Biochemist: What surface does the minibinder cover on our target, the ribosomal processing cysteine protease Prp from Acholeplasmataceae?

Structural biologist: A mostly helical face that mixes hydrophobic and polar side chains, along with a few loop residues. Every structure and outcome we discuss is a computer prediction, not a measurement of binding.

Biochemist: The target sequence is: MIQYRFHKDNGTIQNVHVEGHALFGAHGTDIVCSAVSTALIMTANAIEILGFKKQFKVKIESGFFELNVIKSNDTIEGLLKNLEYTMNELETQYKTYIKNQKEG

The starting binder is: SSEEEEEREARRRFEELLREMSPEDAEFLARVARRNPVLIEMIGADPELREAARRVVREARRREGSGPAGEALAQMLFLRAIIRVLRRRQ

The two are predicted to dock like this:
Amino acid sequence: MIQYRFHKDNGTIQNVHVEGHALFGAHGTDIVCSAVSTALIMTANAIEILGFKKQFKVKIESGFFELNVIKSNDTIEGLLKNLEYTMNELETQYKTYIKNQKEG
Amino acid sequence: SSEEEEEREARRRFEELLREMSPEDAEFLARVARRNPVLIEMIGADPELREAARRVVREARRREGSGPAGEALAQMLFLRAIIRVLRRRQ
């Protein structure tokens, strides 16, 4: 089970939290976990490549991804909204494997 | 294990794809993939993603060149291609 959350302040994404047993794990054999891992890594890579490495922090461990925005801009927000859209689409396709961790 | 053998074969097929591309396209794809090793295995294991990789590299380089902007665009185009393939297999 992959669980994800997007935390927003005034409509702007401030934090992304994703966890799951096989996420970034030693066996990347689960295609759903591989797709999620790829989406997270590619988004973080894009922000860094475009020159905004000092405007966010990312923590990646086996089964865990967290991204915190330090100083947002339109590019960072656009990339993170694309990630949110992607995660929501994957949740719809894989309802038994992916869950949005909303407060209720 | 069978899983390790599949991963080795996927990496071999990814390298084969690089040899089939122009030197400039291959170098660009290798740079993009180096930042995300899972992508190497996904492309190598999936003929539809191998075909998409050719189009992604060509489109990203055409639109934004081979520098940082092109690499960022390629990352996002690959993500879109992966989602499209997964959707078809539902």

Each trial is compared with the parent sequence, the best design up to that point. What happens to the binder with phenylalanine in place of Leu39, serine in place of Gln75 and aspartate in place of Arg87?

Structural biologist: The modelled interface deteriorates. Position 39 is in helix 3, the others in helix 5. Neither the starting binder nor this variant is placed reliably on the target, so contacts cannot explain the result.

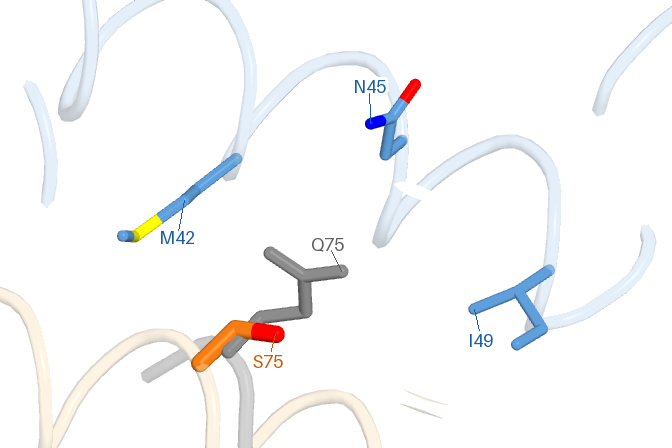
Serine in place of binder Gln75, with the old side chain gray, the new one orange, and target Met42, Asn45 and Ile49 blue. In every panel, a dashed line is a polar contact in that particular model; the text goes by what most predictions agree on, which may be fewer bonds.

Biochemist: What about aspartate in place of Arg55, isoleucine in place of Gln75 and leucine in place of Phe78?

Structural biologist: Together they are predicted to be deleterious. They reverse a charge in helix 4 and reshape two side chains in helix 5, but there is still no dependable pose to interpret.

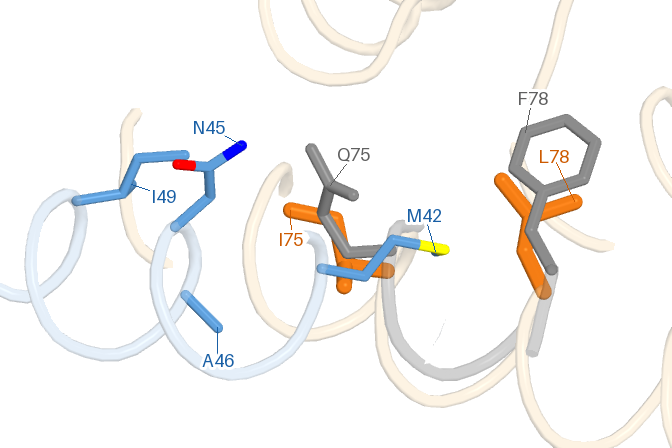
Isoleucine in place of binder Gln75 and leucine in place of Phe78, with target Met42, Asn45, Ala46 and Ile49.

Biochemist: And histidine in place of Asn36, in a loop, with isoleucine in place of Gln75 and leucine in place of Ile83, in helix 5?

Structural biologist: Again the modelled interface deteriorates, and the placement stays uncertain. Every trial so far replaces binder Gln75, but never alone, so we cannot blame that position.

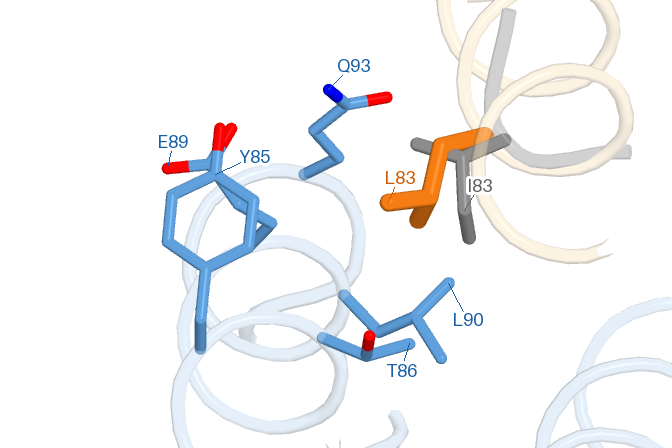
Leucine in place of binder Ile83, with target Thr86, Glu89 and Leu90.

Biochemist: What does isoleucine in place of Leu79 do in helix 5?

Structural biologist: The modelled interface improves greatly, and this becomes the parent sequence. The binder now takes a well-defined position, with its Ile79 against target Ala39, Met42 and Thr86. Isoleucine is the same size as leucine but branches closer to the backbone, which suggests that shape matters on this largely nonpolar patch.

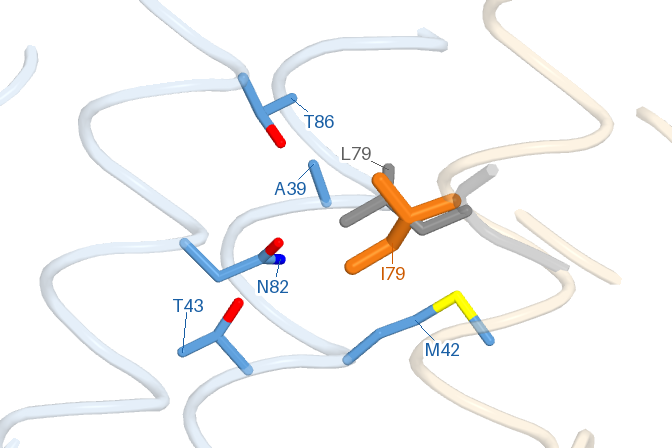
Isoleucine in place of binder Leu79, with target Ala39, Met42 and Thr86.

Biochemist: How about arginine in place of Leu39, lysine in place of Ala72 and phenylalanine in place of Ile82?

Structural biologist: That set is predicted to be strongly deleterious, and the defined pose disappears. In the parent sequence, binder Leu39 meets target Thr38 and Met42. Along binder helix 5, Ala72 touches target Leu50, and Ile82 rests on target Ala35 and Thr38. Charge or extra bulk probably suits these nonpolar contacts poorly, though the effects cannot be separated.

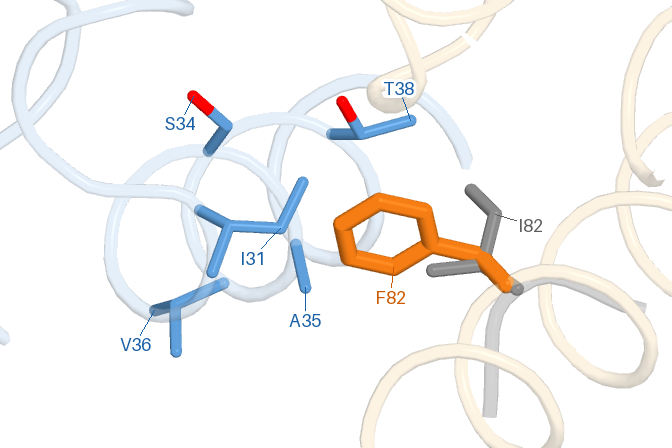
Phenylalanine in place of binder Ile82, overlaid on the parent pose, with target Ile31, Ala35 and Thr38.

Biochemist: And isoleucine in place of Asn36, aspartate in place of Glu71 and valine in place of Phe78?

Structural biologist: The modelled interface deteriorates sharply, leaving no reliable placement. Binder Asn36 ordinarily hydrogen-bonds to the backbone of target Thr38 and lies against that residue and Ile41. In binder helix 5, Glu71 contacts target Ile49, and Phe78 covers target Met42. The shorter replacements may not reach their partners, or the loop mutation may be responsible.

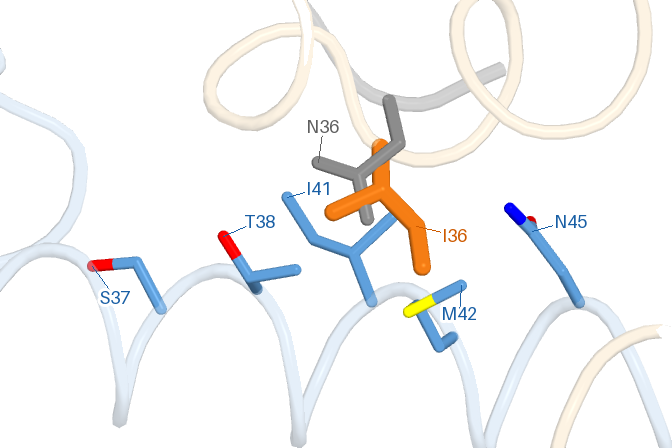
Isoleucine in place of binder Asn36, overlaid on the parent pose, with target Thr38, Ile41 and Asn45.

Biochemist: What about leucine in place of Asn36, alone?

Structural biologist: It is predicted to be strongly deleterious, and the pose becomes uncertain. Leucine is close to asparagine in size, but its side chain cannot hydrogen-bond to target Thr38. The binder loop may need a polar group here, or a backbone conformation that asparagine adopts more easily.

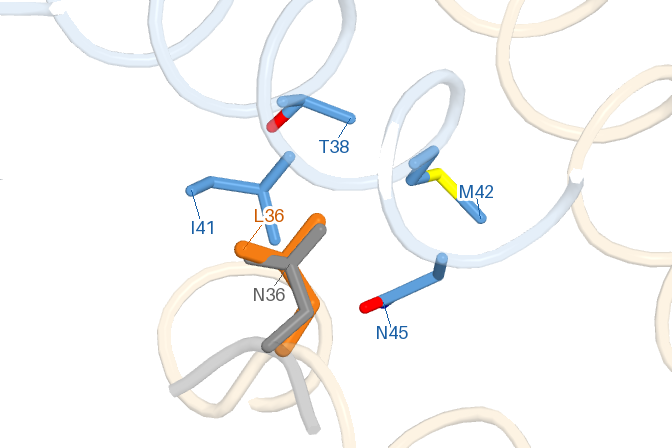
Leucine in place of binder Asn36, with target Thr38, Ile41, Met42 and Asn45.

Biochemist: And serine in place of Glu41, in helix 3?

Structural biologist: That is predicted to be neutral and is not kept. The glutamate only grazes target Ala26 and His27, while serine sits against His27. This loop contact seems to tolerate either side chain.

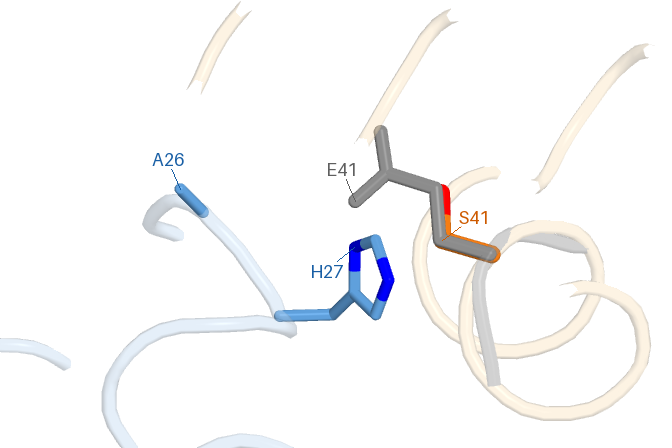
Serine in place of binder Glu41, with target Ala26 and His27.

Biochemist: What happens with isoleucine in place of Arg87?

Structural biologist: The modelled interface deteriorates severely. Binder Arg87 forms a salt bridge with target Glu89, whereas the variant has no settled pose. A short, uncharged side chain cannot pair with that carboxylate, which plausibly explains the loss.

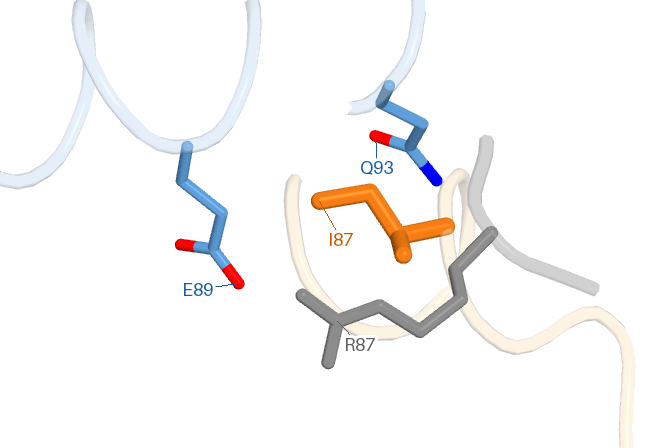
Isoleucine in place of binder Arg87, overlaid on the parent pose, with target Glu89 and Gln93.

Biochemist: And valine in place of Ala74, leucine in place of Arg87 and methionine in place of Gln90?

Structural biologist: The combination is predicted to be highly deleterious, again without a trustworthy pose. Binder Ala74, in helix 5, only brushes target Met42. The binder's terminal Gln90 hydrogen-bonds to the side chain and backbone of target Gln93 and touches Tyr94. Losing those bonds could hurt, but removing the Arg87 salt bridge might be enough.

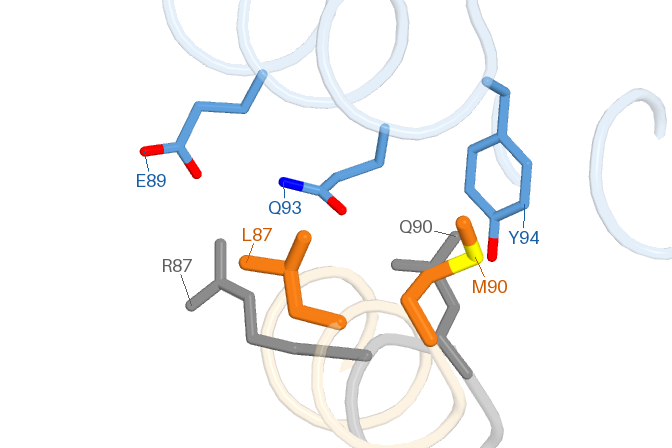
Methionine in place of binder Gln90 and leucine in place of Arg87, with target Glu89, Gln93 and Tyr94.

Biochemist: What about glycine in place of Ala72?

Structural biologist: The modelled interface deteriorates greatly, and the binder loses its clear placement. Glycine removes the methyl group that meets target Leu50 and also tends to destabilize helices. Either effect could account for this.

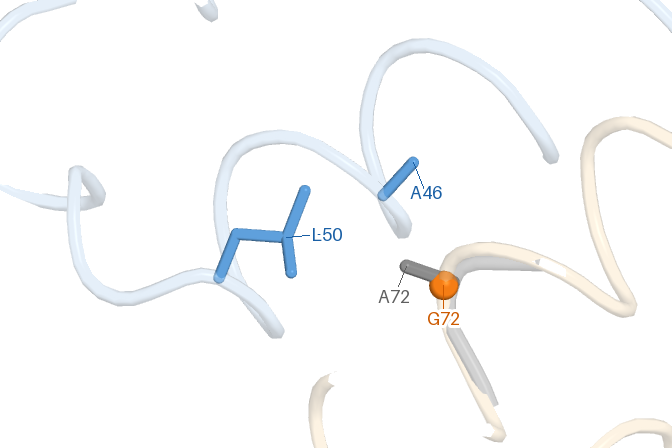
Glycine in place of binder Ala72, with target Ala46 and Leu50.

Biochemist: How do isoleucine in place of Val38 and glutamate in place of Ala69 fare?

Structural biologist: The pair is predicted to be beneficial, and both enter the parent sequence. In binder helix 3, Val38 contacts target Ser34 and Ser37, while the larger isoleucine meets Ser34 and Phe24. Binder position 69, in helix 5, skims target Leu50 with either side chain. Reaching the aromatic ring may help, but neither mutation is isolated. The hydrogen bond from binder Asn36 to target Thr38 also disappears, so that bond alone may not explain the preference for asparagine.

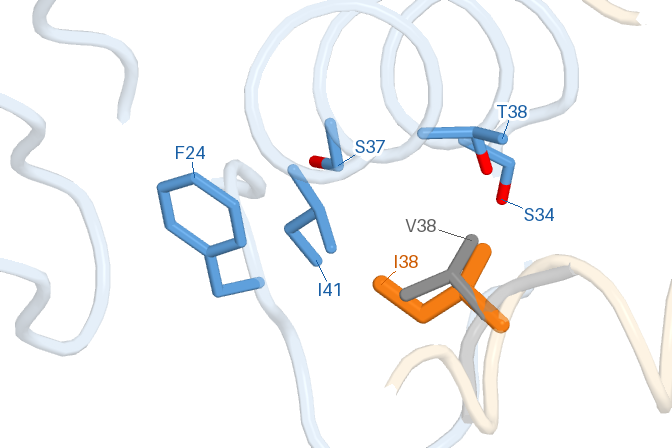
Isoleucine in place of binder Val38, with target Phe24, Ser34 and Ser37.

Biochemist: And valine in place of Ile83?

Structural biologist: The modelled interface improves, and the mutation is carried forward. Binder Ile83 makes only glancing contact with target Thr86, Glu89 and Leu90, whereas valine settles against Glu89. Elsewhere, binder Gln75 loses contact with target Ala46. Perhaps the smaller side chain lets helix 5 sit more comfortably.

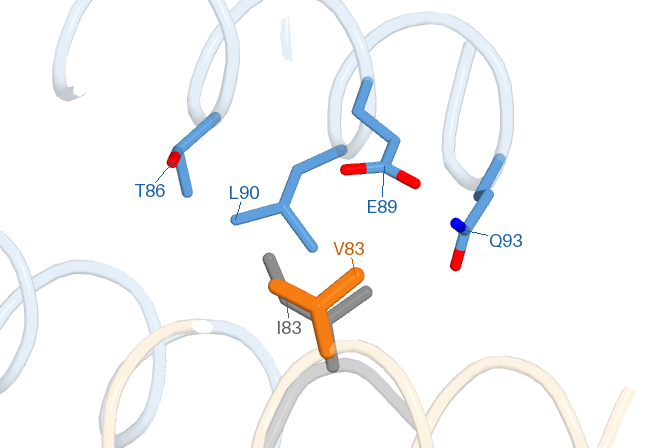
Valine in place of binder Ile83, with target Thr86, Glu89 and Leu90.

Biochemist: What does alanine in place of Arg80 do in that helix?

Structural biologist: It is predicted to be strongly deleterious. Binder Arg80 forms a salt bridge with target Glu89, while alanine makes no lasting target contact. Binder Asn36 also loses its packing against target Ile41. Apparently the binder's Arg87 cannot compensate for the missing arginine.

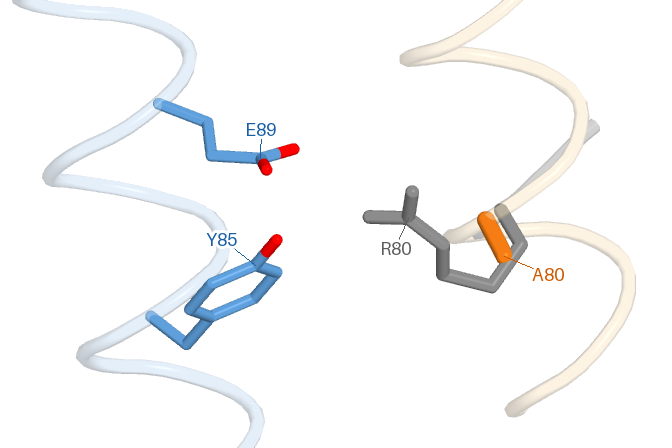
Alanine in place of binder Arg80, with target Tyr85 and Glu89.

Biochemist: And glycine in place of Ser66, in a loop?

Structural biologist: The modelled interface holds about steady, so the parent sequence stays. Neither residue consistently touches the target. A backbone hydrogen bond appears between binder Leu86 and target Tyr94, without a clear benefit.

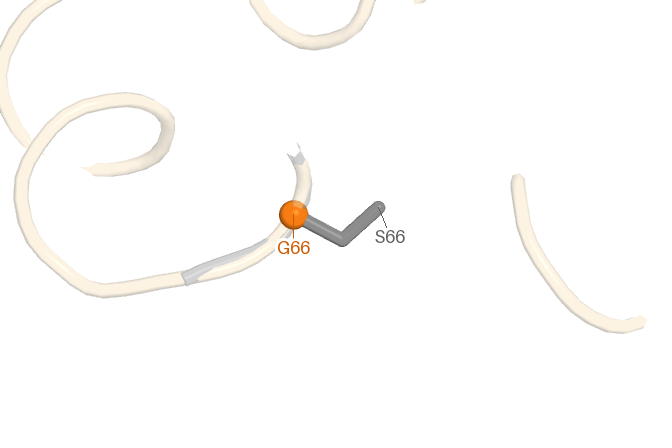
Glycine in place of binder Ser66, with no target residue near enough to draw.

Biochemist: What about isoleucine in place of Val32, glycine in place of Ser66 and leucine in place of Phe78?

Structural biologist: The modelled interface improves greatly, and all three are kept. Binder positions 32, in helix 2, and 66 have no persistent target contact before or after, and leucine meets target Met42 as phenylalanine does. Elsewhere, binder Arg35 gains a hydrogen bond to target Asn45 and leaves Ile49, binder Arg80 gains packing against target Tyr85, and binder Leu86 makes the backbone bond to target Tyr94. This suggests a subtle repositioning. Glycine alone is predicted to be neutral, so the gain probably involves one or both of the other mutations, but the contacts do not say which.

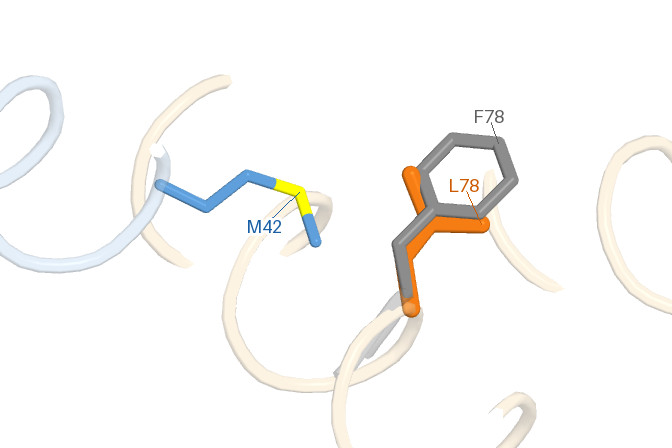
Leucine in place of binder Phe78, with target Met42.

Biochemist: Which design is best overall?

Structural biologist: That one, whose modelled interface is confidently defined and far better than at the start. It carries the new residues Ile32, Ile38, Gly66, Glu69, Leu78, Ile79 and Val83.

Its sequence is: SSEEEEEREARRRFEELLREMSPEDAEFLARIARRNPILIEMIGADPELREAARRVVREARRREGGGPEGEALAQMLLIRAIVRVLRRRQ

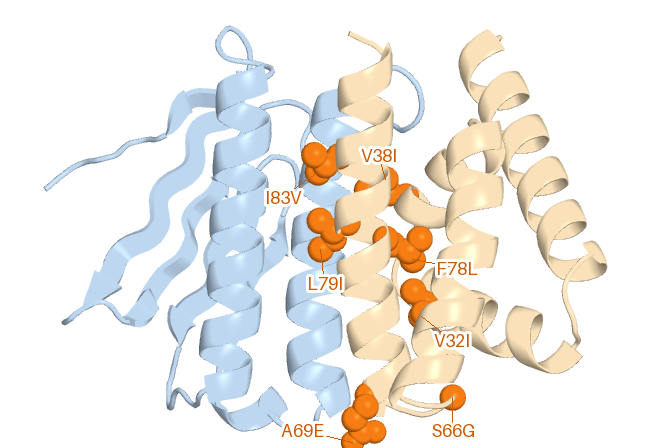
The whole final complex, with the target pale blue, the binder pale orange and side chains that differ from the start as orange spheres.

Biochemist: So what does this target want from a binder?

Structural biologist: The predictions favor a closely fitted aliphatic surface around target Met42. Binder Ile79 is the clearest case, with Leu39 and Leu78 meeting the same methionine. Binder Ile82 and Leu86 extend that surface over target Ala35, while small side chains suit the flanks: Ala72 against target Ala46 and Leu50, and Val83, now against target Leu90.

They also favor polar partners around that core, above all arginines at binder positions 80 and 87 for target Glu89, and asparagine at binder position 36, beside target Ile41. Binder Arg35 pairs with target Asn45 and Glu48, and binder Gln90 with target Gln93, though neither is tested alone.

They argue against removing either arginine at 80 or 87, against glycine at 72 and against leucine at 36. Less certainly, because those mutations come together, they discourage positive charge at 39 and 72 and aromatic bulk at 82.